# Reading a helical interface, edit by edit

The surface in question is a long face built from two helices of the target, a CdvA-like coiled-coil domain-containing protein from the archaeon Candidatus Bathyarchaeota. Greasy side chains run along its middle, with charged ones of both signs around them. The binder is a 65-residue minibinder that lays its second and third helices across that face. Everything here, structures and outcomes alike, is computed rather than measured, so a real experiment could disagree.

Target sequence: MFSWESDFEEAVKTINIYSKKIQTLKTLRERGKISEKTADFLQKEFENYVKAIEARKQTVLEKLEARLKEVQQQMEIIEKLIANNEIRFSAQEIPEDRYTKIATALNYAIEETRNEYESLREAISILNRLPELMSQGEAAENQ

Starting binder sequence: MRLRERLKNMDNKEKYRLIRRLARDFRKQPKRQDKASEASGDDDSDIITEFLLEQFLDVVDDLMD

Modelled complex:
Amino acid sequence: MFSWESDFEEAVKTINIYSKKIQTLKTLRERGKISEKTADFLQKEFENYVKAIEARKQTVLEKLEARLKEVQQQMEIIEKLIANNEIRFSAQEIPEDRYTKIATALNYAIEETRNEYESLREAISILNRLPELMSQGEAAENQ
Amino acid sequence: MRLRERLKNMDNKEKYRLIRRLARDFRKQPKRQDKASEASGDDDSDIITEFLLEQFLDVVDDLMD
Repeated sequence: MFSWESDFEEAVKTINIYSKKIQTLKTLRERGKISEKTADFLQKEFENYVKAIEARKQTVLEKLEARLKEVQQQMEIIEKLIANNEIRFSAQEIPEDRYTKIATALNYAIEETRNEYESLREAISILNRLPELMSQGEAAENQ
Repeated sequence: MRLRERLKNMDNKEKYRLIRRLARDFRKQPKRQDKASEASGDDDSDIITEFLLEQFLDVVDDLMD
């Protein structure tokens, strides 16, 4: 489990919960299930939480993007190590048993690195496609 | 206790993660230390990187013993 997954999962969960709360409030108001005073109070409360939730989403997104850059750098270096190990073996500088031990370790390391890279890309994509709660709460639609 | 003895006690997954951390930190080395950093040139930077890659491979070999 990657160290950033907990922050990512909580950000997604919190945004989805509040998206549902905002939609439910709109439905209750439209159907007359609550007074306008109650609807206004709840909308004001939700707007306060929404600002914090969106700020947290941006913080998590920045953290994921920074980690993505680190993972890209790890892939680049490990790929150079893989190539250098092949060159040393082809030039007969190391015996086959040493080459194989090193190559096996580097292949496991690069595979984990590639898996994290792809998971980060997916997580960033998911965060960028989540609904913007401020749009729901501010009625700021212009286009 | 020597660093090699602690490294030998790590399980394989910890060793692969250590390789990844070393790879992350590899990029930072040429940027600082330098006794002779004023004499560095672009060619020196390439030579140091290749030499450090070979040292890194030797560390991987020791780690996986």

On the target, the greasy strip includes I77, I78, L81, I102, A105, L106 and A109. Positive charge sits at R67, K80, R88, R98 and K101, and negative charge at E70, E76, E112 and E116. On the binder, helix 2 brings Y16, R17, I19, R20, A23, R24 and F26, while helix 3 brings L53, F56, L57, D58, V60, D61 and M64, with D65 just beyond it. Each step below edits the running best, which at first is the starting design.

Step 1. Here's what F56Y + V60T does to this binder: it is predicted to lower affinity by a wide margin. In the running best, F56 packs on the target's I77 and L81, and V60 on I102. The model can't place the variant with confidence, so the new contacts are unknown. Both edits add a hydroxyl in a greasy region, which may be part of the cost. The running best stays as it is.

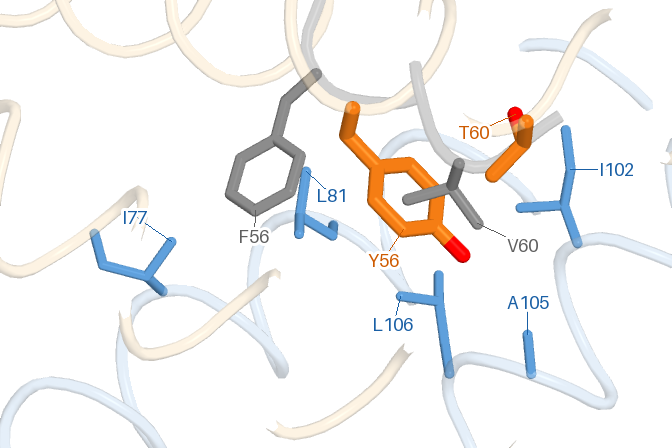
F56Y and V60T laid onto the earlier design's pose, old side chains gray and new ones orange, with the target's I77, L81, I102, A105 and L106 in blue. Only one of the repeated predictions is pictured each time, with dashes for its possible hydrogen bonds; the text goes by what most predictions agree on, which may be fewer bonds.

Step 2. Following R17K + A23I + L57I, this binder is predicted to bind the target far more weakly. Before the edit, R17 forms a salt bridge with the target's E112, A23 sits against Q74, I77 and I78, and L57 packs on L81, N84, N85 and R88. Again there is no trustworthy pose afterwards. K17 keeps its positive charge, but I23 is much bulkier than alanine and may crowd its neighbors. The three edits can't be separated, and none is kept.

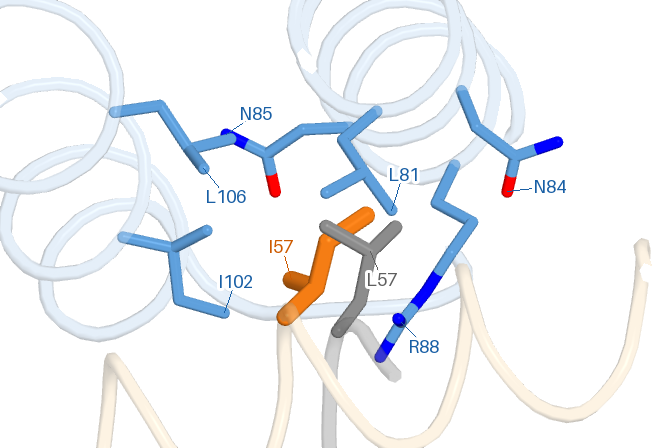
L57I laid onto the earlier design's pose, with the target's L81, N84, N85, R88, I102 and L106.

Step 3. Summary line: Y16F + I19V and predicted binding to the target. Direction: downward, and steeply. Y16 packs on the target's A105 and Y108, and I19 on A109. These are gentle edits, one removing a hydroxyl and the other trimming a greasy side chain. The model loses its grip on the pose, and the earlier contacts don't explain so large a drop. The running best is unchanged.

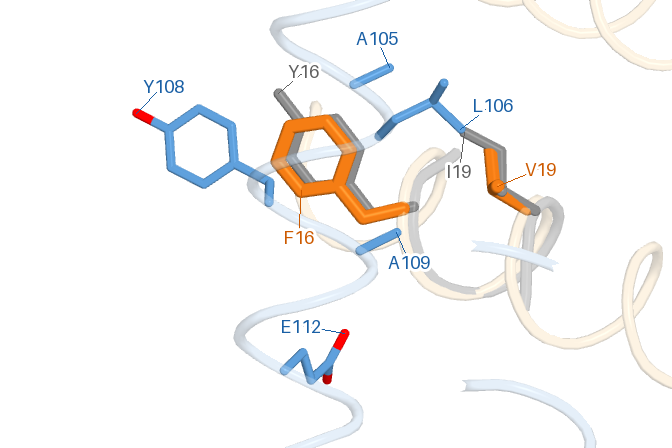
Y16F and I19V, with the target's A105, L106, Y108, A109 and E112.

Step 4. With A23P + R24K + L57H, the binder may well bind the target far less avidly. A23 and L57 hold the packing described in step 2, while R24 lies on the target's Q74 with its positive charge close to R67, a like charge that K24 would keep. No reliable pose comes back. Proline fits poorly inside a helix, so A23P may disturb helix 2, though the other two edits could also contribute. The running best stands.

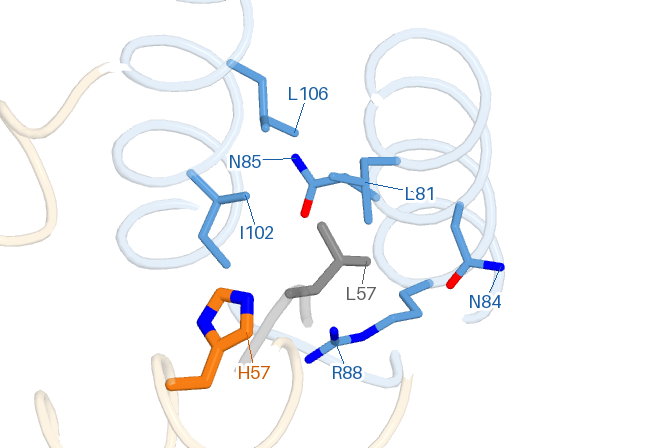
L57H laid onto the earlier design's pose, with the target's L81, N84, N85, R88, I102 and L106.

Step 5. Per the model, binding after D61K + D65N, relative to the running best, moves sharply downward. D61 forms salt bridges with the target's R98 and K101, packs on R98 and I102, and makes a backbone hydrogen bond to K101. D65 also pairs with K101. The variant's pose is uncertain, but K61 would put a positive charge beside two others, and repulsion is a likely part of the loss. Neither edit is carried forward.

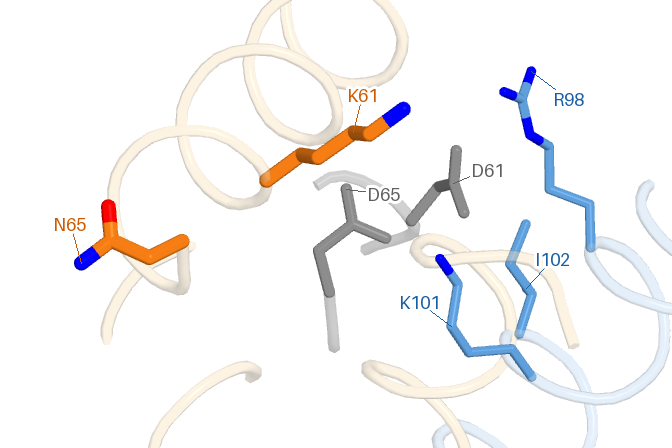
D61K and D65N laid onto the earlier design's pose, with the target's R98, K101 and I102.

Step 6. Engagement of the target by the R24Q + F26I + D61Y variant is predicted to intensify, and this variant becomes the running best. Q24 packs on the target's E70 and Q74 and hydrogen-bonds to Q73, without the like charge near R67. I26 still packs on I77. Y61 gives up D61's salt bridges but lies across R98, K101 and I102. Some contacts go, including R20's backbone hydrogen bond to Q74. A broad aromatic ring may suit this mixed patch, though the gain belongs to all three edits together.

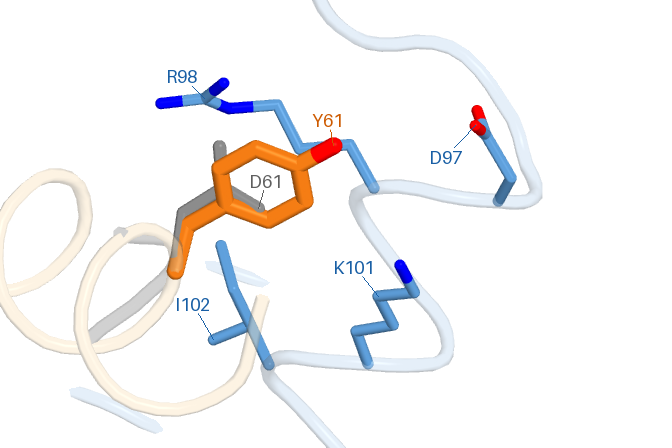
D61Y, with the target's D97, R98, K101 and I102.

Step 7. Here's what Y16H + D58N does to this binder: it is predicted to lower affinity greatly. Y16 still packs on the target's A105 and Y108, and in the running best D58 forms salt bridges with both R88 and R98. The new pose can't be trusted. N58 has no charge to offer those two arginines, which probably hurts, but H16 changes at the same time. The running best stays.

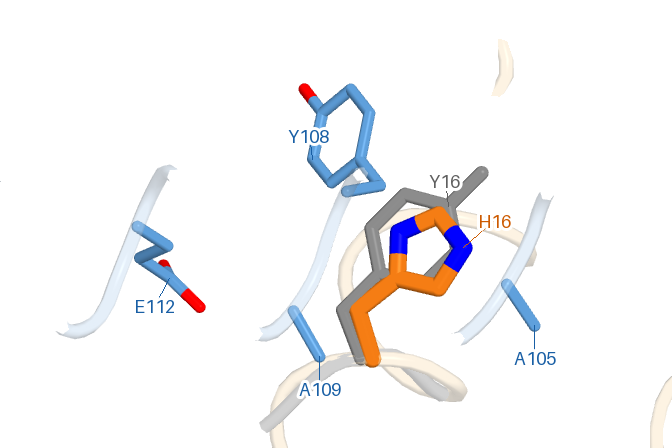
Y16H, with the target's A105, Y108, A109 and E112.

Step 8. Following Y16F + D58N, this binder is predicted to bind the target much more weakly. This time the pose is readable. F16 keeps A105 and Y108 and adds A109, while N58 holds only a hydrogen bond to R98 where D58 had two salt bridges. Elsewhere, A23 and I26 both lose their packing on I77. The lost charge pairing at 58 is the likelier culprit, since F16 packs well, but the pair doesn't prove it. Nothing is kept.

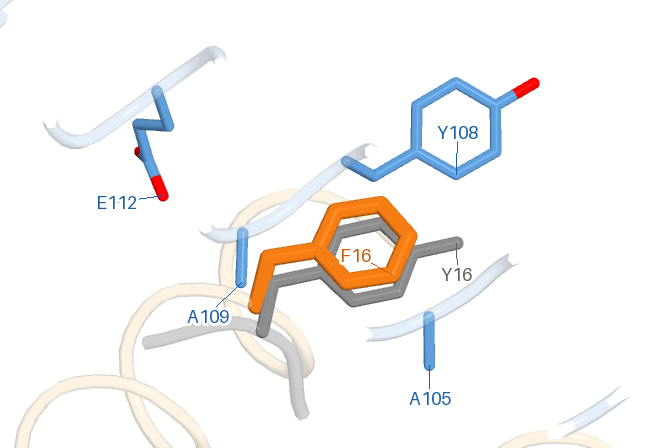
Y16F, with the target's A105, Y108, A109 and E112.

Step 9. Summary line: R20F + L53N and predicted binding to the target. Direction: downward, by a large step. R20 is a busy residue: it forms salt bridges with the target's E112 and E116 and hydrogen bonds to Q74 and T113. L53 packs on K80 and L81. The model offers no dependable pose for the variant. F20 can't form those salt bridges, which is a reasonable share of the explanation, with N53 as a second suspect. The running best holds.

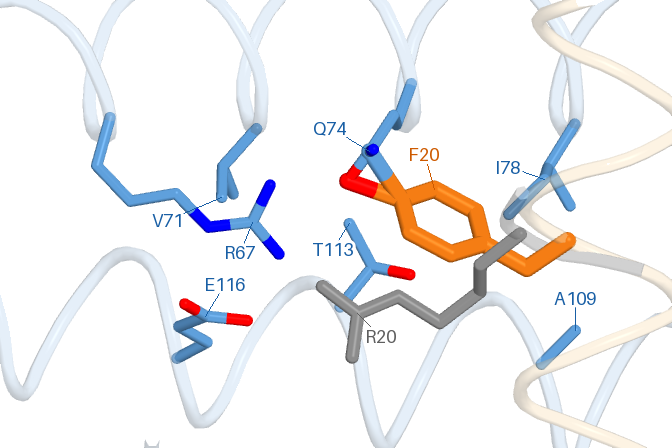
R20F, with the target's R67, V71, Q74, I78, A109, T113 and E116.

Step 10. With P30I + D65S, the binder may well bind the target more avidly, and the pair joins the running best. The contacts don't account for this. P30 has no steady partner on the target, and I30 only grazes I77. S65 gives up the salt bridge with K101 and is left with a faint touch. I26 and L53 each lose a contact as well. Perhaps removing a proline steadies helix 2, but that is a guess from general chemistry.

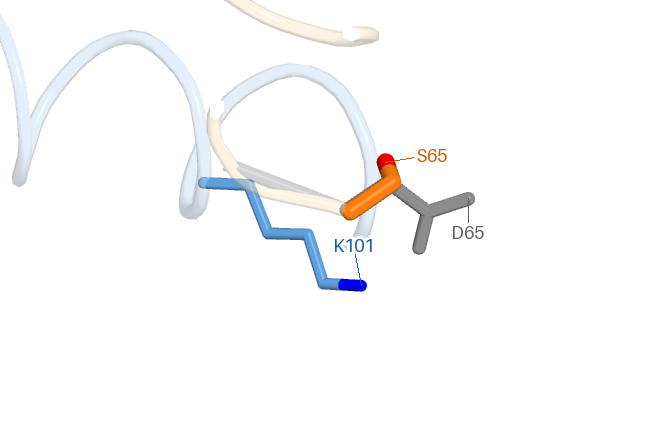
D65S, with the target's K101.

Step 11. Per the model, binding after F56Q + M64W, relative to the running best, moves strongly downward. F56 packs on the target's L81, which Q56 hardly reaches. W64 keeps M64's contact with A105 and adds T104. Several greasy contacts appear elsewhere, yet R20 loses its salt bridge with E112. A polar amide suits greasy L81 poorly, and that may matter here, though W64 can't be cleared. The running best remains.

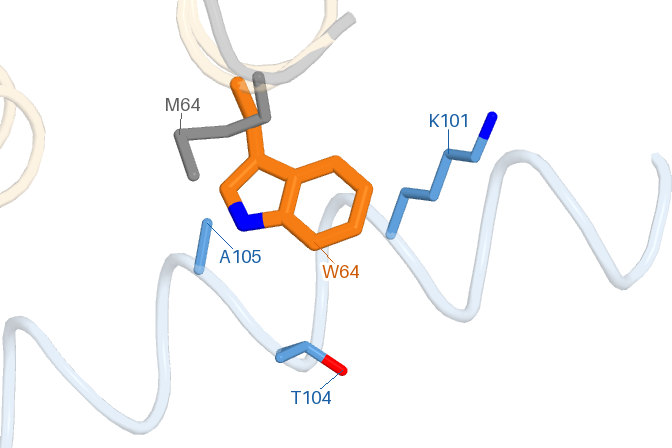
M64W, with the target's K101, T104 and A105.

Step 12. Engagement of the target by the R27N + M64Y variant is predicted to wane severely. R27 packs on the target's Q73 and I77, and M64 on A105. What replaces those contacts is unknown, because the pose is not confident. N27 is much shorter than arginine and probably covers less of the target, but Y64 could be equally at fault. Both edits are dropped.

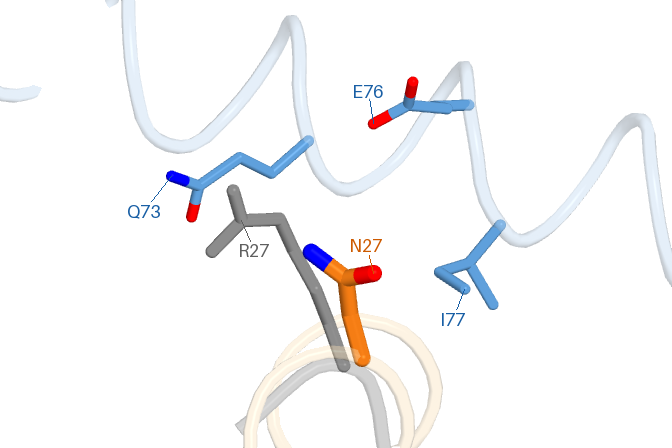
R27N, with the target's Q73, E76 and I77.

Step 13. Here's what K13P + R20Q + Q24R does to this binder: it is predicted to lower affinity heavily. K13 makes only slight contact with the target's E112. R20 holds its salt bridges with E112 and E116, and Q24 packs on E70 and Q74 and hydrogen-bonds to Q73. The model can't settle on a pose. Q20 has no charge for the two glutamates, a likely cost, while P13 also puts a proline into helix 2. The running best is untouched.

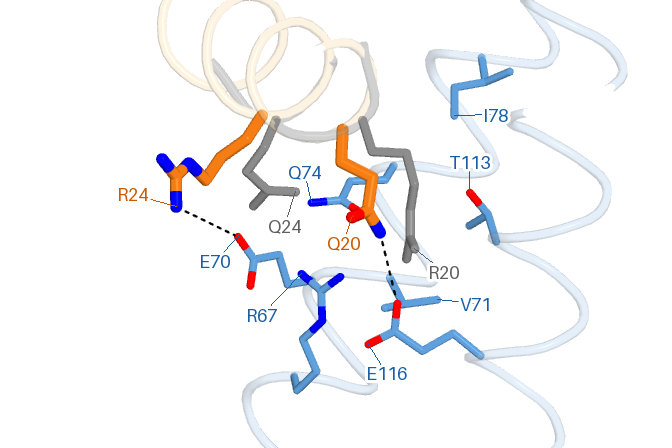
R20Q and Q24R, with the target's R67, E70, V71, Q74, I78, T113 and E116.

Step 14. Following R27Q + Y61W, this binder is predicted to bind the target more weakly, a clear loss but not a collapse. Q27 packs on the same Q73 and I77 as R27, and W61 on the same R98, K101 and I102 as Y61. The visible change is nearby: A23 loses its packing on I77 and I78, and Q24 trades its hydrogen bond to Q73 for one to Q74. The lost greasy packing may explain the decline. The running best stays.

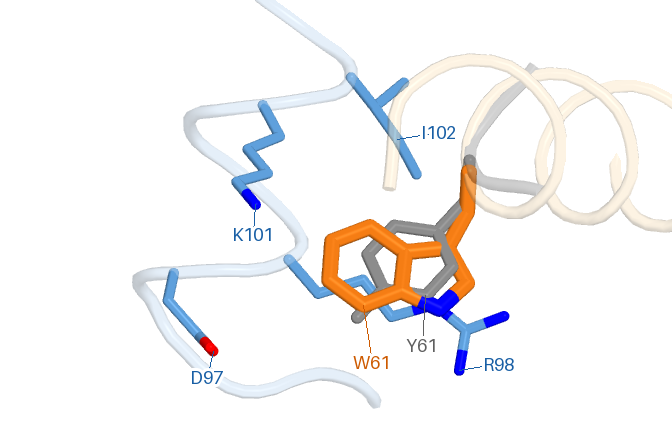
Y61W, with the target's D97, R98, K101 and I102.

Step 15. Summary line: E54L + F56Y and predicted binding to the target. Direction: downward, by a great deal. E54 sits near the target's E93, a like charge, and L54 packs on R88 instead. Y56 still packs on L81. Meanwhile L57 loses its contact with R88, and D58 loses its salt bridge there. That broken charge pair is a plausible cause, whichever edit brings it about. Neither is kept.

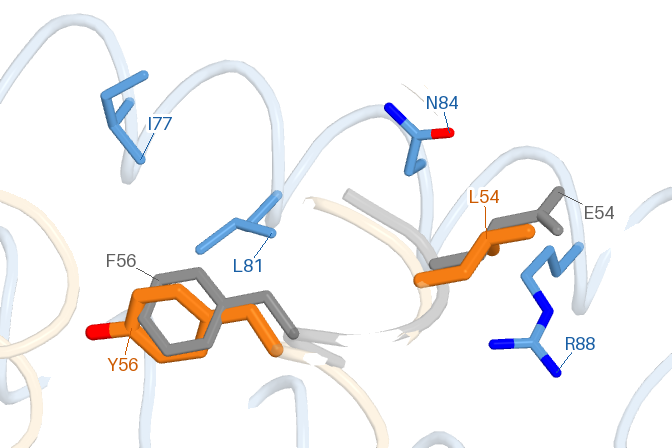
E54L and F56Y, with the target's I77, L81, N84 and R88.

Step 16. With R27W + V60I, the binder may well bind the target more avidly, and the running best now carries both edits. W27 keeps Q73 and I77, adds packing on E76 and hydrogen-bonds to it. I60 keeps I102 and reaches L106 too. I26 and F56 also pack on I77 in this pose. Larger greasy side chains covering more of the target probably help, though the two edits can't be credited separately.

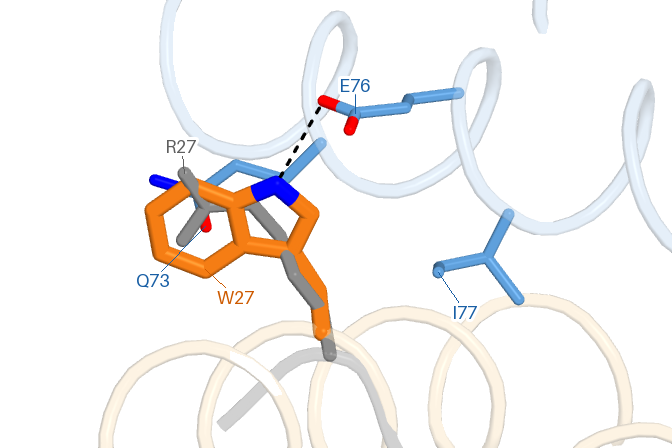
R27W, with the target's Q73, E76 and I77.

Step 17. Per the model, binding after L7T + Y16F, relative to the running best, moves neither up nor down to any real degree. L7, on helix 1, has no steady contact with the target, and neither does T7. F16 packs on A105 and Y108 just as Y16 does. The aromatic ring seems to do most of the work at 16, with the hydroxyl adding little. The running best is kept as it was.

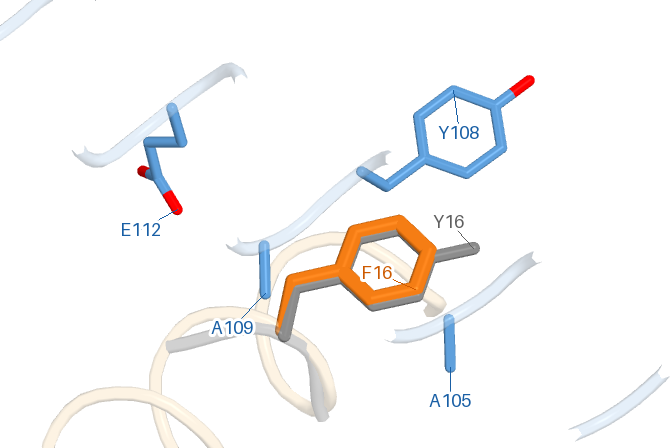
Y16F, with the target's A105, Y108, A109 and E112.

Step 18. Engagement of the target by the E54L + F56P + I60M variant is predicted to wane drastically. L54 touches N84 and R88 as lightly as E54 does. P56 keeps L81 but loses I77, and M60 keeps L106 but loses I102. Y16 and W27 each drop a contact too. A proline within helix 3 is a likely source of trouble, though M60 may add to it. The running best stands.

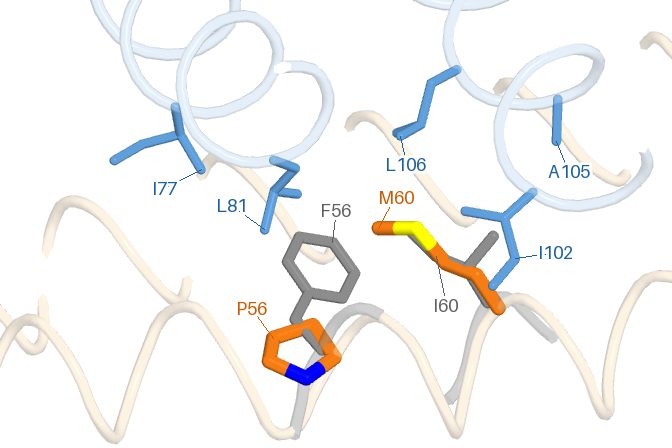
I60M and F56P, with the target's I77, L81, I102, A105 and L106.

Step 19. Here's what Y16F + Q24R + F56A does to this binder: it is predicted to leave affinity about the same. F16 again packs like Y16. R24 forms a salt bridge with the target's E70 in place of Q24's hydrogen bond to Q74. A56 barely meets L81, and I60 loses both I102 and L106. R20 regains its backbone hydrogen bond to Q74. New polar contacts may offset the lost greasy ones. The running best is not replaced.

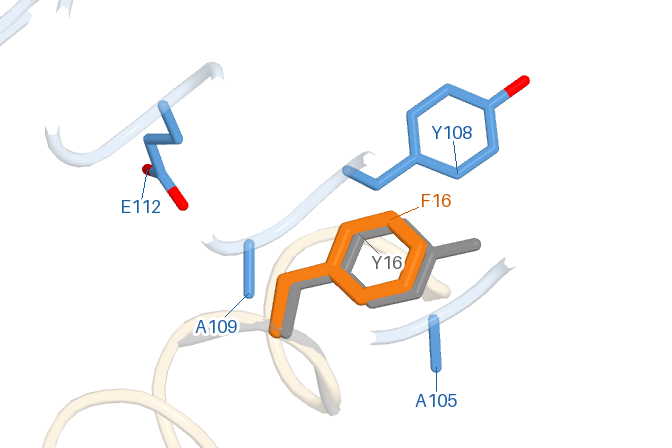
Y16F, with the target's A105, Y108, A109 and E112.

The overall best is therefore the design from step 16, which carries R24Q, F26I, R27W, P30I, V60I, D61Y and D65S. It is predicted to bind far more strongly than the starting design.

Final binder sequence: MRLRERLKNMDNKEKYRLIRRLAQDIWKQIKRQDKASEASGDDDSDIITEFLLEQFLDVIYDLMS

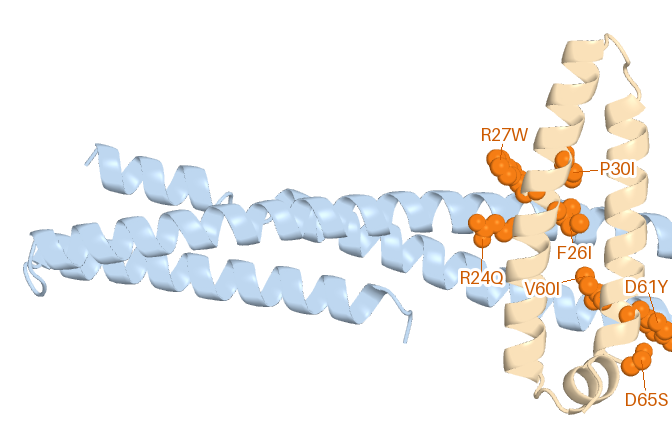
The whole final complex, target pale blue and binder pale orange, with the side chains that differ from the start as orange spheres.

So what does this target want from a binder? The predictions favor charge in two places. At 20 they favor arginine, facing E112 and E116, since both neutral replacements come with heavy losses. At 58 they favor aspartate between R88 and R98, since asparagine fails in both pairs that carry it.

Between those charges, they favor greasy cover. Leucine at 57 and isoleucine at 60 suit the strip from L81 to L106, and tryptophan at 27 suits Q73, E76 and I77. An aromatic ring does well at 16, where tyrosine and phenylalanine look interchangeable in the latest background, and tyrosine at 61 lies well over R98, K101 and I102. Alanine at 23 and methionine at 64 are the safe choices, as every replacement tried there sits in a losing combination.

Position 56 is less settled. Tyrosine, glutamine and proline all appear in variants that fall far behind, yet alanine is tolerated in one mix. Position 24 accepts glutamine, and arginine too in that same mix.

What to avoid, on this evidence, is a positive charge at 61, polar groups set against the greasy strip, and new prolines in the helices. Most edits came in company, so these remain leanings of the model, best tested one at a time.